# Fitting a minibinder to a nucleotidyl transferase surface

How does a small helical protein hold on to a surface that mixes tryptophan rings, glycine-containing loops and charges of both signs? It has to cover the nonpolar patches while compensating any charged group it takes out of water. The target posing this problem is a polymerase nucleotidyl transferase domain-containing protein from Actinomycetota.

Target sequence: MRDEAYGRGREPAGPDRCSPPERLAEVREFLDRLTRWAATREDIVGLLLVGSYARGAARPDSDVDVVLLTADPAPYLTDAAESDTAEFDIAESDIAESGGTWTGWAGELGLGRLVRTRVWGPLTERRYTLVPGLEVEFGIGGPRWARTDPVDPGTRRVVAEGARTLYDPRRVLAELVRRCRP

Starting 72-residue binder: MTALELFLEYPKDAPVARAYIHSQLGPTDEDAREFYRLFREDPGLSPAEFFDRVSASDLAEAFYEFLKKKRQ

In silico complex, binder last:
């Protein structure tokens, strides 16, 4: 089932194309929470905000797009539920359909329903609802996504189109951004 | 402005998917124009009007599948 262009449960916006102040506050709160959460984990290499929020061009139906770099991607590519079911694919499907509560990283962040997941080369998209009408897309991958010897062409495109560092304890993302400047 | 440029400049995009599509498949302006013609429902819609109505994530996936078919 597809979401409508302006998000599930919302009427299409008229001439007002900017995100309302309430939506911007929700996103700011989430990004602050995400950053604090990342700082508690030894494996997180960095968080990079990308897409329309990074460009300051978000619309009311814009997703939040974040690249999450970790030394250990596997735990982020699965979610466990409070149910007894622990099988990788079955557990994720059951939670998405039932609207249950995640445990693990998704639970710690208060993520909602898993909307979709798909591999796009070095990053795996995992998309969750946050609140009605707002979704987050994580691009989850390893540190090599941010390499600079040489910069990956896909990475360069993401960064050049708009990026804002949220969490960068070892200055890996700062160096990547510098190397993506013309 | 080409349809590909308009497709890529809309703020509701799928940056991870788009970056992968461009780096691996190298779409051309003609690819984007052909895709746009095939996937709009109303030939009178401007590109801006079309892109306002479609999720960027769904559009990226549809474009990726279109390119795969065309090249394979």
């Amino acid at each position: 089932m597809r979401d409508e262009a302006y998000g599930r449960g919302r009427e299409p916006a008229g001439p007002d194309r900017c995100s309302p102040p309430e939506r911007l506050a929700e996103v700011r709160e989430f990004l602050d929470r995400l950053t604090r959460w990342a700082a508690t984990r030894e494996d997180i290499v960095g968080l990079l905000l990308v897409g329309s929020y990074a460009r300051g061009a978000a619309r009311p139906d814009s997703d939040v797009d974040v690249v999450l770099l970790t030394a250990d991607p596997a735990p982020y590519l699965t979610d466990a539920a409070e149910s007894d079911t622990a099988e990788f694919d079955i557990a994720e499907s059951d939670i998405a359909e039932s609207g249950g509560t995640w445990t693990g990283w998704a639970g710690e962040l208060g993520l909602g329903r898993l909307v979709r997941t798909r591999v796009w080369g070095p990053l795996t998209e995992r998309r969750y609802t946050l609140v009605p009408g707002l979704e987050v897309e994580f691009g989850i991958g390893g540190p090599r996504w941010a390499r600079t010897d040489p910069v990956d062409p896909g990475t360069r495109r993401v960064v050049a189109e708009g990026a804002r560092t949220l969490y960068d304890p070892r200055r890996v993302l700062a160096e990547l951004v510098r190397r993506c400047r013309p | 402005m080409t349809a590909l440029e308009l497709f890529l400049e809309y703020p509701k995009d799928a940056p991870v998917a788009r970056a992968y599509i461009h780096s691996q498949l190298g779409p051309t302006d003609e690819d984007a124009r052909e895709f746009y013609r095939l996937f709009r429902e109303d030939p009178g819609l401007s590109p801006a009007e079309f892109f306002d109505r479609v999720s960027a994530s769904d559009l990226a996936e549809a474009f990726y599948e279109f390119l795969k078919k065309k090249r394979q």

All structures and effects here are computed rather than measured, with each outcome reflecting how a prediction model rates the interface. Each mutant is compared with its parent, the best design so far, and every swap is in the binder.

## A19N and Y20K

Problem. In binder helix 2, A19 rests against target R157, and Y20 against target W120 and G121. How do A19N and Y20K alter the way the binder recognises the target?

Solution. Predicted recognition worsens greatly, and the parent stays. The mutant has no reliable placement. Lost aromatic packing or crowding at position 19 could be responsible.

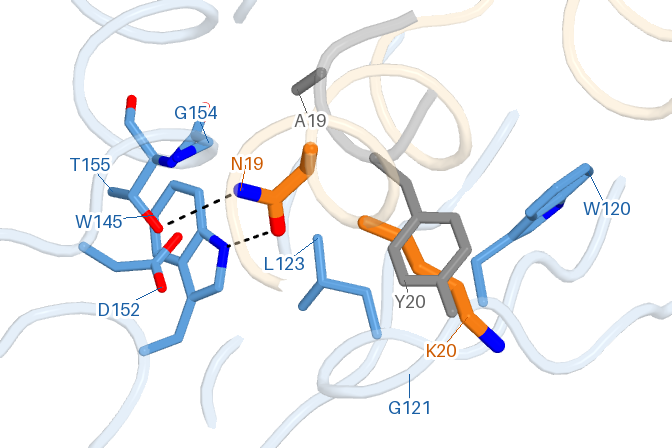
A19N and Y20K near target W120, G121 and G154, with old side chains gray, new ones orange and target residues blue. The close-ups each come from a single predicted structure, whose polar contacts are dashed; the text counts only contacts that most of the models share.

## A19R and D52Q

Problem. Binder A19 touches target R157, while D52 in helix 4 has no consistent partner. Would A19R with D52Q help or hurt the interaction?

Solution. Hurt, and badly, the prediction says, so both are dropped. The binding geometry becomes uncertain. A long cation beside target R157 plausibly causes crowding and repulsion, though D52Q may contribute.

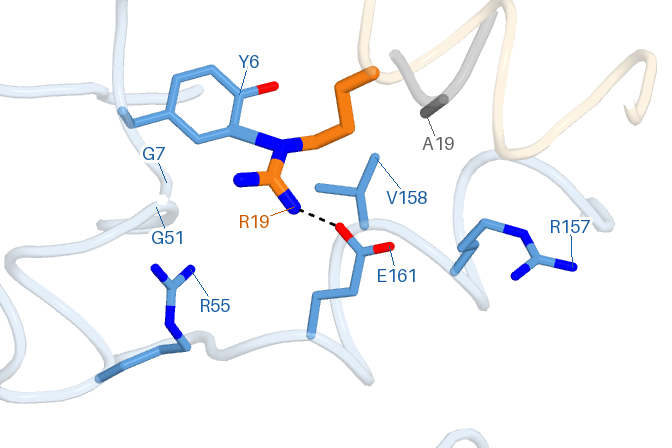
A19R near target R157, V158 and E161.

## Y20Q and E65K

Problem. Binder Y20 lies against target W120 and G121, while E65 in helix 5 makes no lasting contact. If the parent acquires Y20Q and E65K, which direction would binding move?

Solution. Downward, by prediction, and the parent remains. No dependable complex emerges. Glutamine may replace the ring poorly, and lysine may suit an arginine-rich site less than glutamate does.

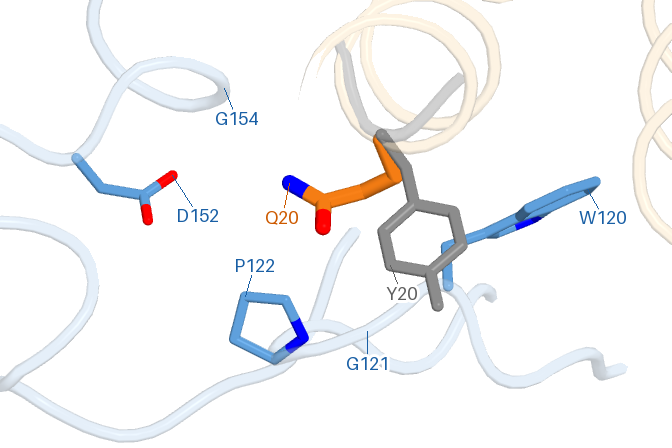
Y20Q near target W120, G121 and P122.

## S23E

Problem. S23 in binder helix 2 touches target P153. What is the effect of S23E on binding?

Solution. Positive, as modelled, and this mutant becomes the parent. E23 lies against target P153 and G154 and forms a salt bridge with target R157. The binder shifts, and its D13 gains hydrogen bonds to target S52 and S62. Glutamate probably supplies reach and charge that serine lacks.

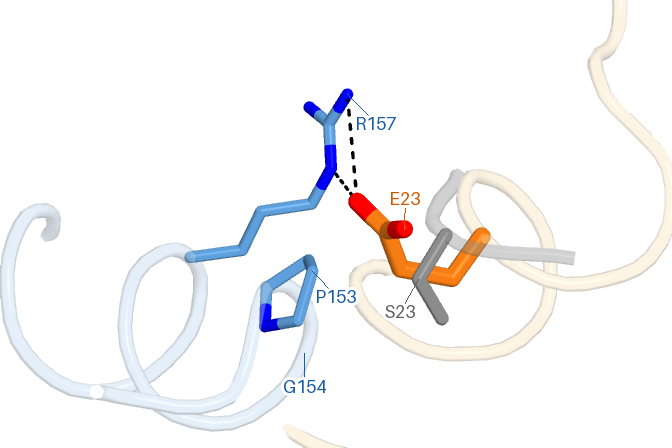
S23E beside target P153, G154 and R157.

## A19L and Q24N

Problem. In binder helix 2, A19 meets target R157 and Q24 grazes target G121. Do A19L and Q24N weaken binding?

Solution. Yes, predicted binding falls sharply, and neither is kept. The binder cannot be placed with confidence. Every larger residue tried at position 19 accompanies a steep loss, suggesting limited room, although each comes with another swap.

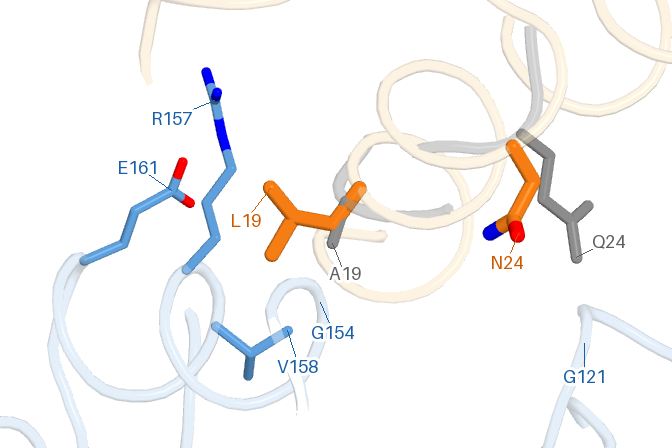
A19L and Q24N near target G121, G154 and R157.

## Y64L

Problem. Y64 in binder helix 5 leans on target R118 and W120. Suppose Y64L is introduced. What happens to binding?

Solution. It is expected to weaken, so tyrosine stays. Leucine reaches target W120 but loses R118. The binder shifts, bringing its K68 near the like charge of target R118, while its Y20 loses target P122, W145 and G154. A broad, flat ring probably spans the arginine and tryptophan better than a short, branched chain.

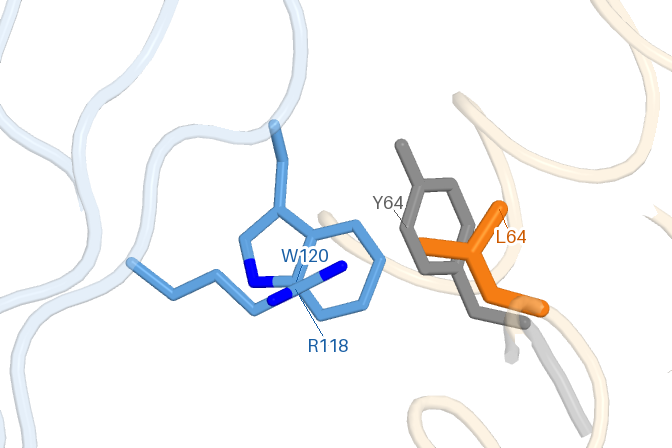
Y64L beside target R118 and W120.

## H22K and Y64F

Problem. H22 in binder helix 2 packs against target R157 and hydrogen-bonds to it, while binder Y64 covers target R118 and W120. How do H22K and Y64F alter recognition?

Solution. Computed recognition worsens, and the parent stands. F64 keeps both partners, while K22 still touches target R157 but trades the hydrogen bond for a like charge. The binder moves, and its D52 loses a salt bridge to target R59. Either repulsion or the missing tyrosine hydroxyl could matter.

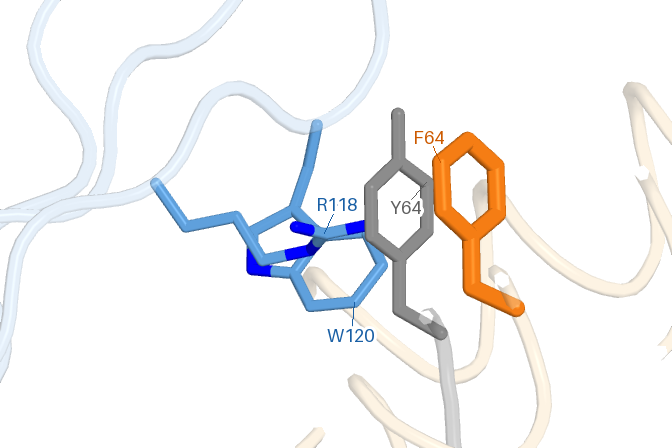
Y64F beside target R118 and W120.

## P11A and A17L

Problem. P11 in binder helix 1 brushes target R59, and A17 in helix 2 sits against target W120. Would P11A with A17L help or hurt?

Solution. They are predicted to hurt severely, and the pair is discarded. No trustworthy arrangement appears. Leucine may be too bulky where a methyl group meets the tryptophan, but its effect is not isolated.

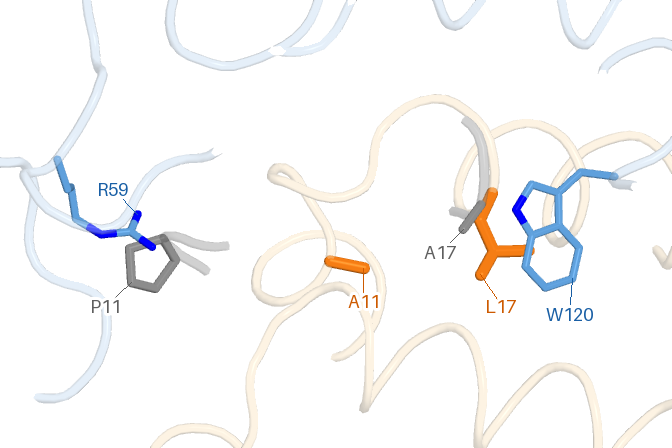
A17L and P11A with target W120 and R59.

## Y10R

Problem. Y10 in binder helix 1 has no regular contact with the target. If the parent acquires Y10R, which way would binding move?

Solution. Probably nowhere: predicted binding stays about flat, and the parent is retained. R10 finds no steady partner either. Binder D52 loses its salt bridge to target R59, apparently at little cost.

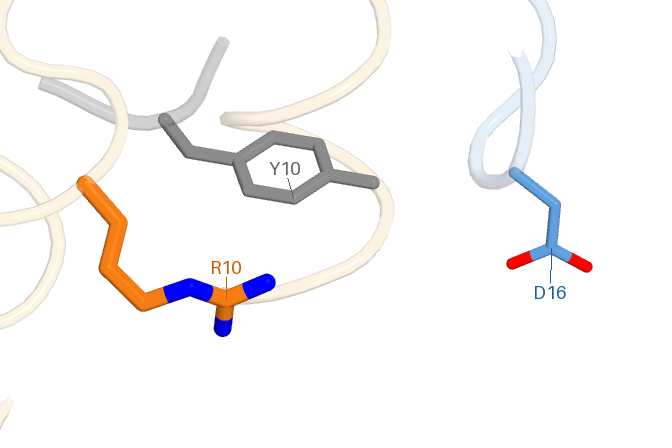
Y10R near target D16.

## E9S and E61R

Problem. E9 in binder helix 1 has no stable partner, whereas E61 in helix 5 forms salt bridges with target R116 and R118. What is the effect of E9S with E61R?

Solution. Negative, and strongly so in the prediction, so neither carries forward. The binder's position becomes uncertain. Reversing a charge that faces arginines is the likelier cause, though E9S is not tested separately.

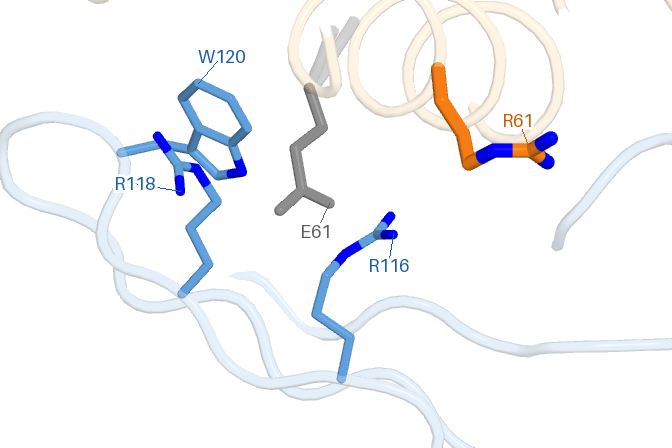
E61R, laid onto the parent's pose, near target R116, R118 and W120.

## P15A and Y64L

Problem. P15 in binder helix 2 nestles against target V50, G51 and D65, and binder Y64 against target R118 and W120. Do P15A and Y64L weaken binding?

Solution. Yes, the computed loss is large, and the parent stays. No convincing pose remains. Y64L alone costs less in the same parent, which points to added harm from P15A. Proline's ring may provide both a close fit and a rigid backbone.

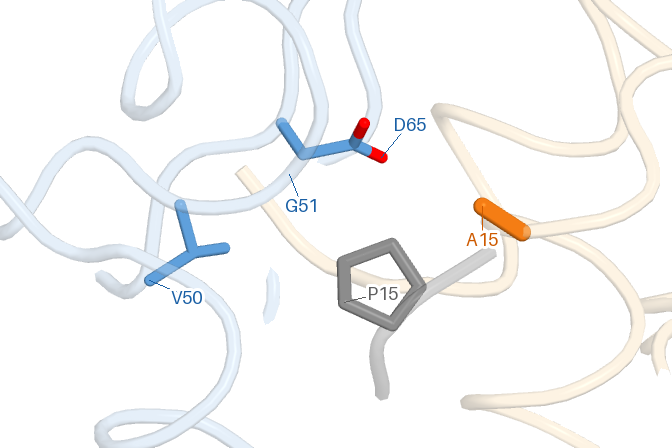
P15A, laid onto the parent's pose, near target V50, G51 and D65.

## L8F and Y10R

Problem. Neither L8 nor Y10 in binder helix 1 consistently touches the target. Suppose L8F and Y10R are introduced together. What happens to binding?

Solution. It is predicted to improve, and both swaps enter the parent. F8 skims target E161, while R10 approaches the like charges of target R17 and R59. Binder D13 gains packing against target S62 and a hydrogen bond to the backbone of target D63, despite nearing its negative charge. Since Y10R alone is neutral, L8F seems to matter, by itself or in combination, though its faint contact does not explain why.

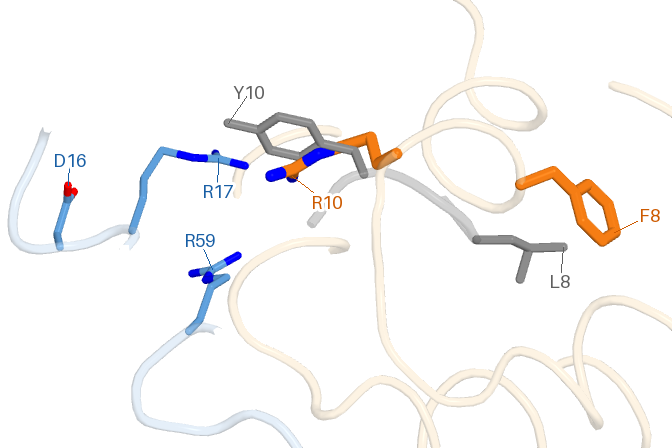
Y10R and L8F with target D16, R17 and R59.

## P11A and H22R

Problem. Binder P11 now rests on target R55, and binder H22 touches and hydrogen-bonds to target R157. How do P11A and H22R alter recognition?

Solution. Modelled recognition improves, giving a new parent. A11 has no steady contact, and R22 lies against target R157 despite their like charges, so neither residue's own contacts explain the gain. Binder R10 gains a salt bridge to target D61. Target R55 now hydrogen-bonds to the backbone of binder K12 and pairs with binder D13, which gives up its newest contacts. Removing proline may let this stretch settle differently, but the swaps are not separated.

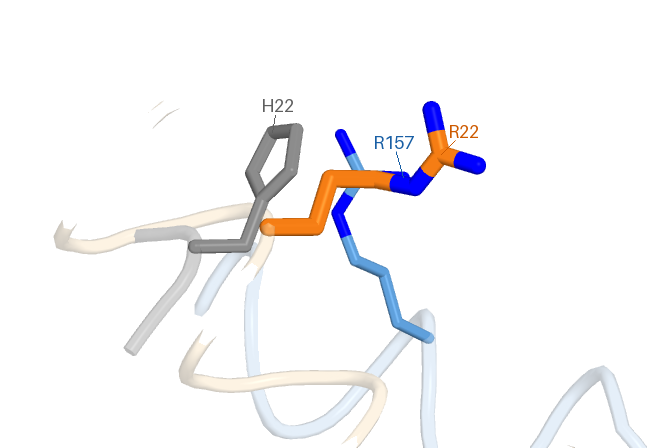
H22R beside target R157.

## L38E

Problem. L38 in binder helix 3 makes no persistent target contact. Would L38E help or hurt?

Solution. Neither, really, according to the prediction, and the parent is unchanged. E38 also stays off the interface, which probably explains the tolerance. The binder does shift, separating its R10 from target D61 and its Y20 from target P122 and W145, with little net effect.

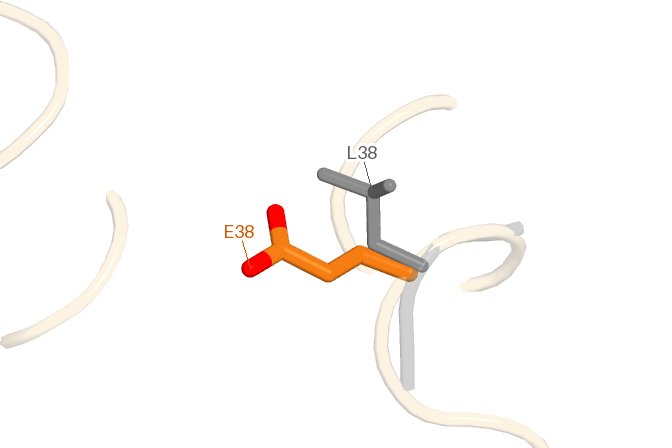
L38E, with the parent laid onto the mutant's pose and no target residue close enough to draw.

## D58N and Y64E

Problem. In binder helix 5, D58 forms salt bridges with target R116 and R127, and Y64 covers target R118 and W120. If the parent acquires D58N and Y64E, where would binding go?

Solution. Steeply downward, as computed, so both are dropped. N58 has only a hydrogen bond to target R116. E64 still touches target W120 and forms a salt bridge with target R118, but the binder shifts and its Y20 loses contacts. The new ion pair apparently cannot offset the combined loss of aspartate and ring.

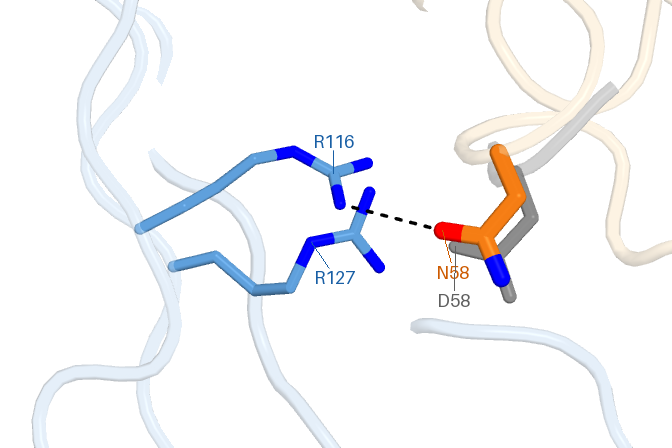
D58N beside target R116 and R127.

## Y20I

Problem. Binder Y20 contacts target W120, G121, P122 and G154, and hydrogen-bonds to target W145. What is the effect of Y20I?

Solution. Negative, by prediction, so Y20 stays. Of those partners, isoleucine keeps only W120, which the neighbouring binder I21 loses. Together with the lysine and glutamine mutants, this suggests that the position favors a long, flat ring over mere polarity or hydrophobicity.

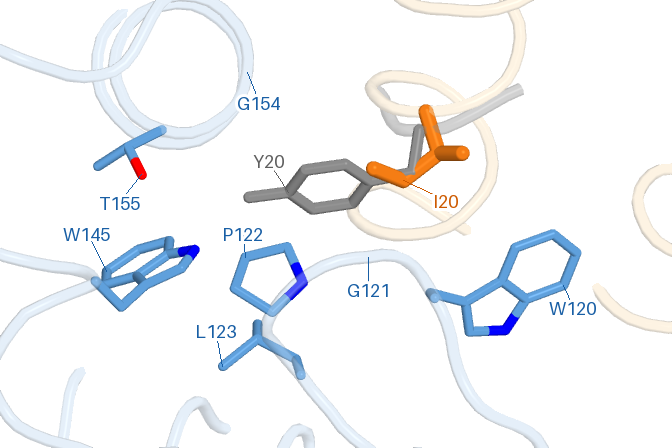
Y20I among target W120, G121, P122, W145 and G154.

## R22H and Q24E

Problem. Binder R22 lies against the like-charged target R157, and binder Q24 lightly touches target G121. Do R22H and Q24E weaken binding?

Solution. No, they are predicted to strengthen it, and both are kept. H22 restores the hydrogen bond to target R157, while E24 still only grazes target G121. Relief of repulsion is plausible and would fit the H22K mutant, implying that the earlier gain may come despite H22R. A contribution from Q24E remains possible.

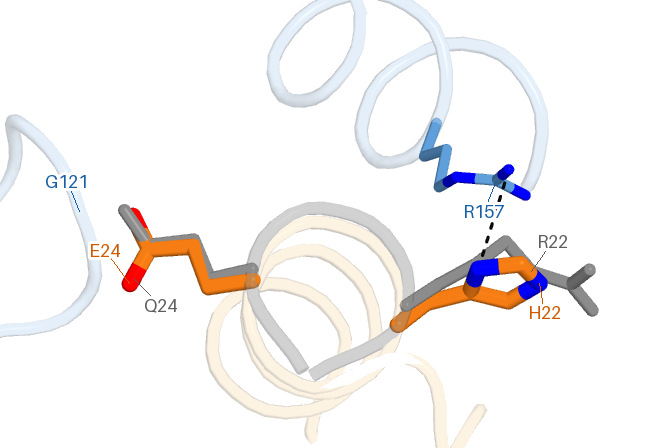
R22H and Q24E near target R157 and G121.

## What this target wants from a binder

The best design carries L8F, Y10R, P11A, S23E and Q24E, and its predicted binding is far better than that of the start.

Final sequence: MTALELFFERAKDAPVARAYIHEELGPTDEDAREFYRLFREDPGLSPAEFFDRVSASDLAEAFYEFLKKKRQ

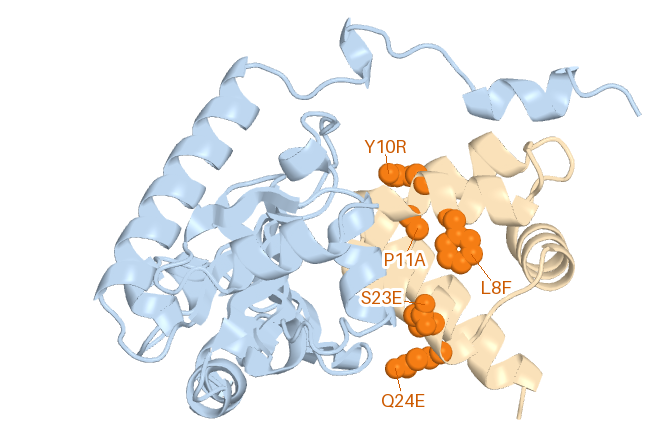
The final complex, with the target pale blue, the binder pale orange and side chains that differ from the start as orange spheres.

The predictions favor an interface carried by binder helices 2 and 5, with V16, A17, Y20, I21 and Y64 gathered around target W120. They prefer tyrosine at binder positions 20 and 64, proline at 15 and, less certainly, small residues at 17 and 19.

Around that core, they favor acids facing the target's arginines: binder E23 for target R157, and binder D58, E61 and E65 for the target's R116, R118 and R127 cluster. Histidine appears to suit binder position 22, while binder K12 and R18 pair with target E161. Phenylalanine at binder position 8 and alanine at 11 accompany gains whose causes are less clear.

The predictions argue against replacing the interface tyrosines with nonaromatic residues, enlarging the helix 2 alanines, or neutralising or reversing the helix 5 acids, although the last two cautions rest on paired swaps.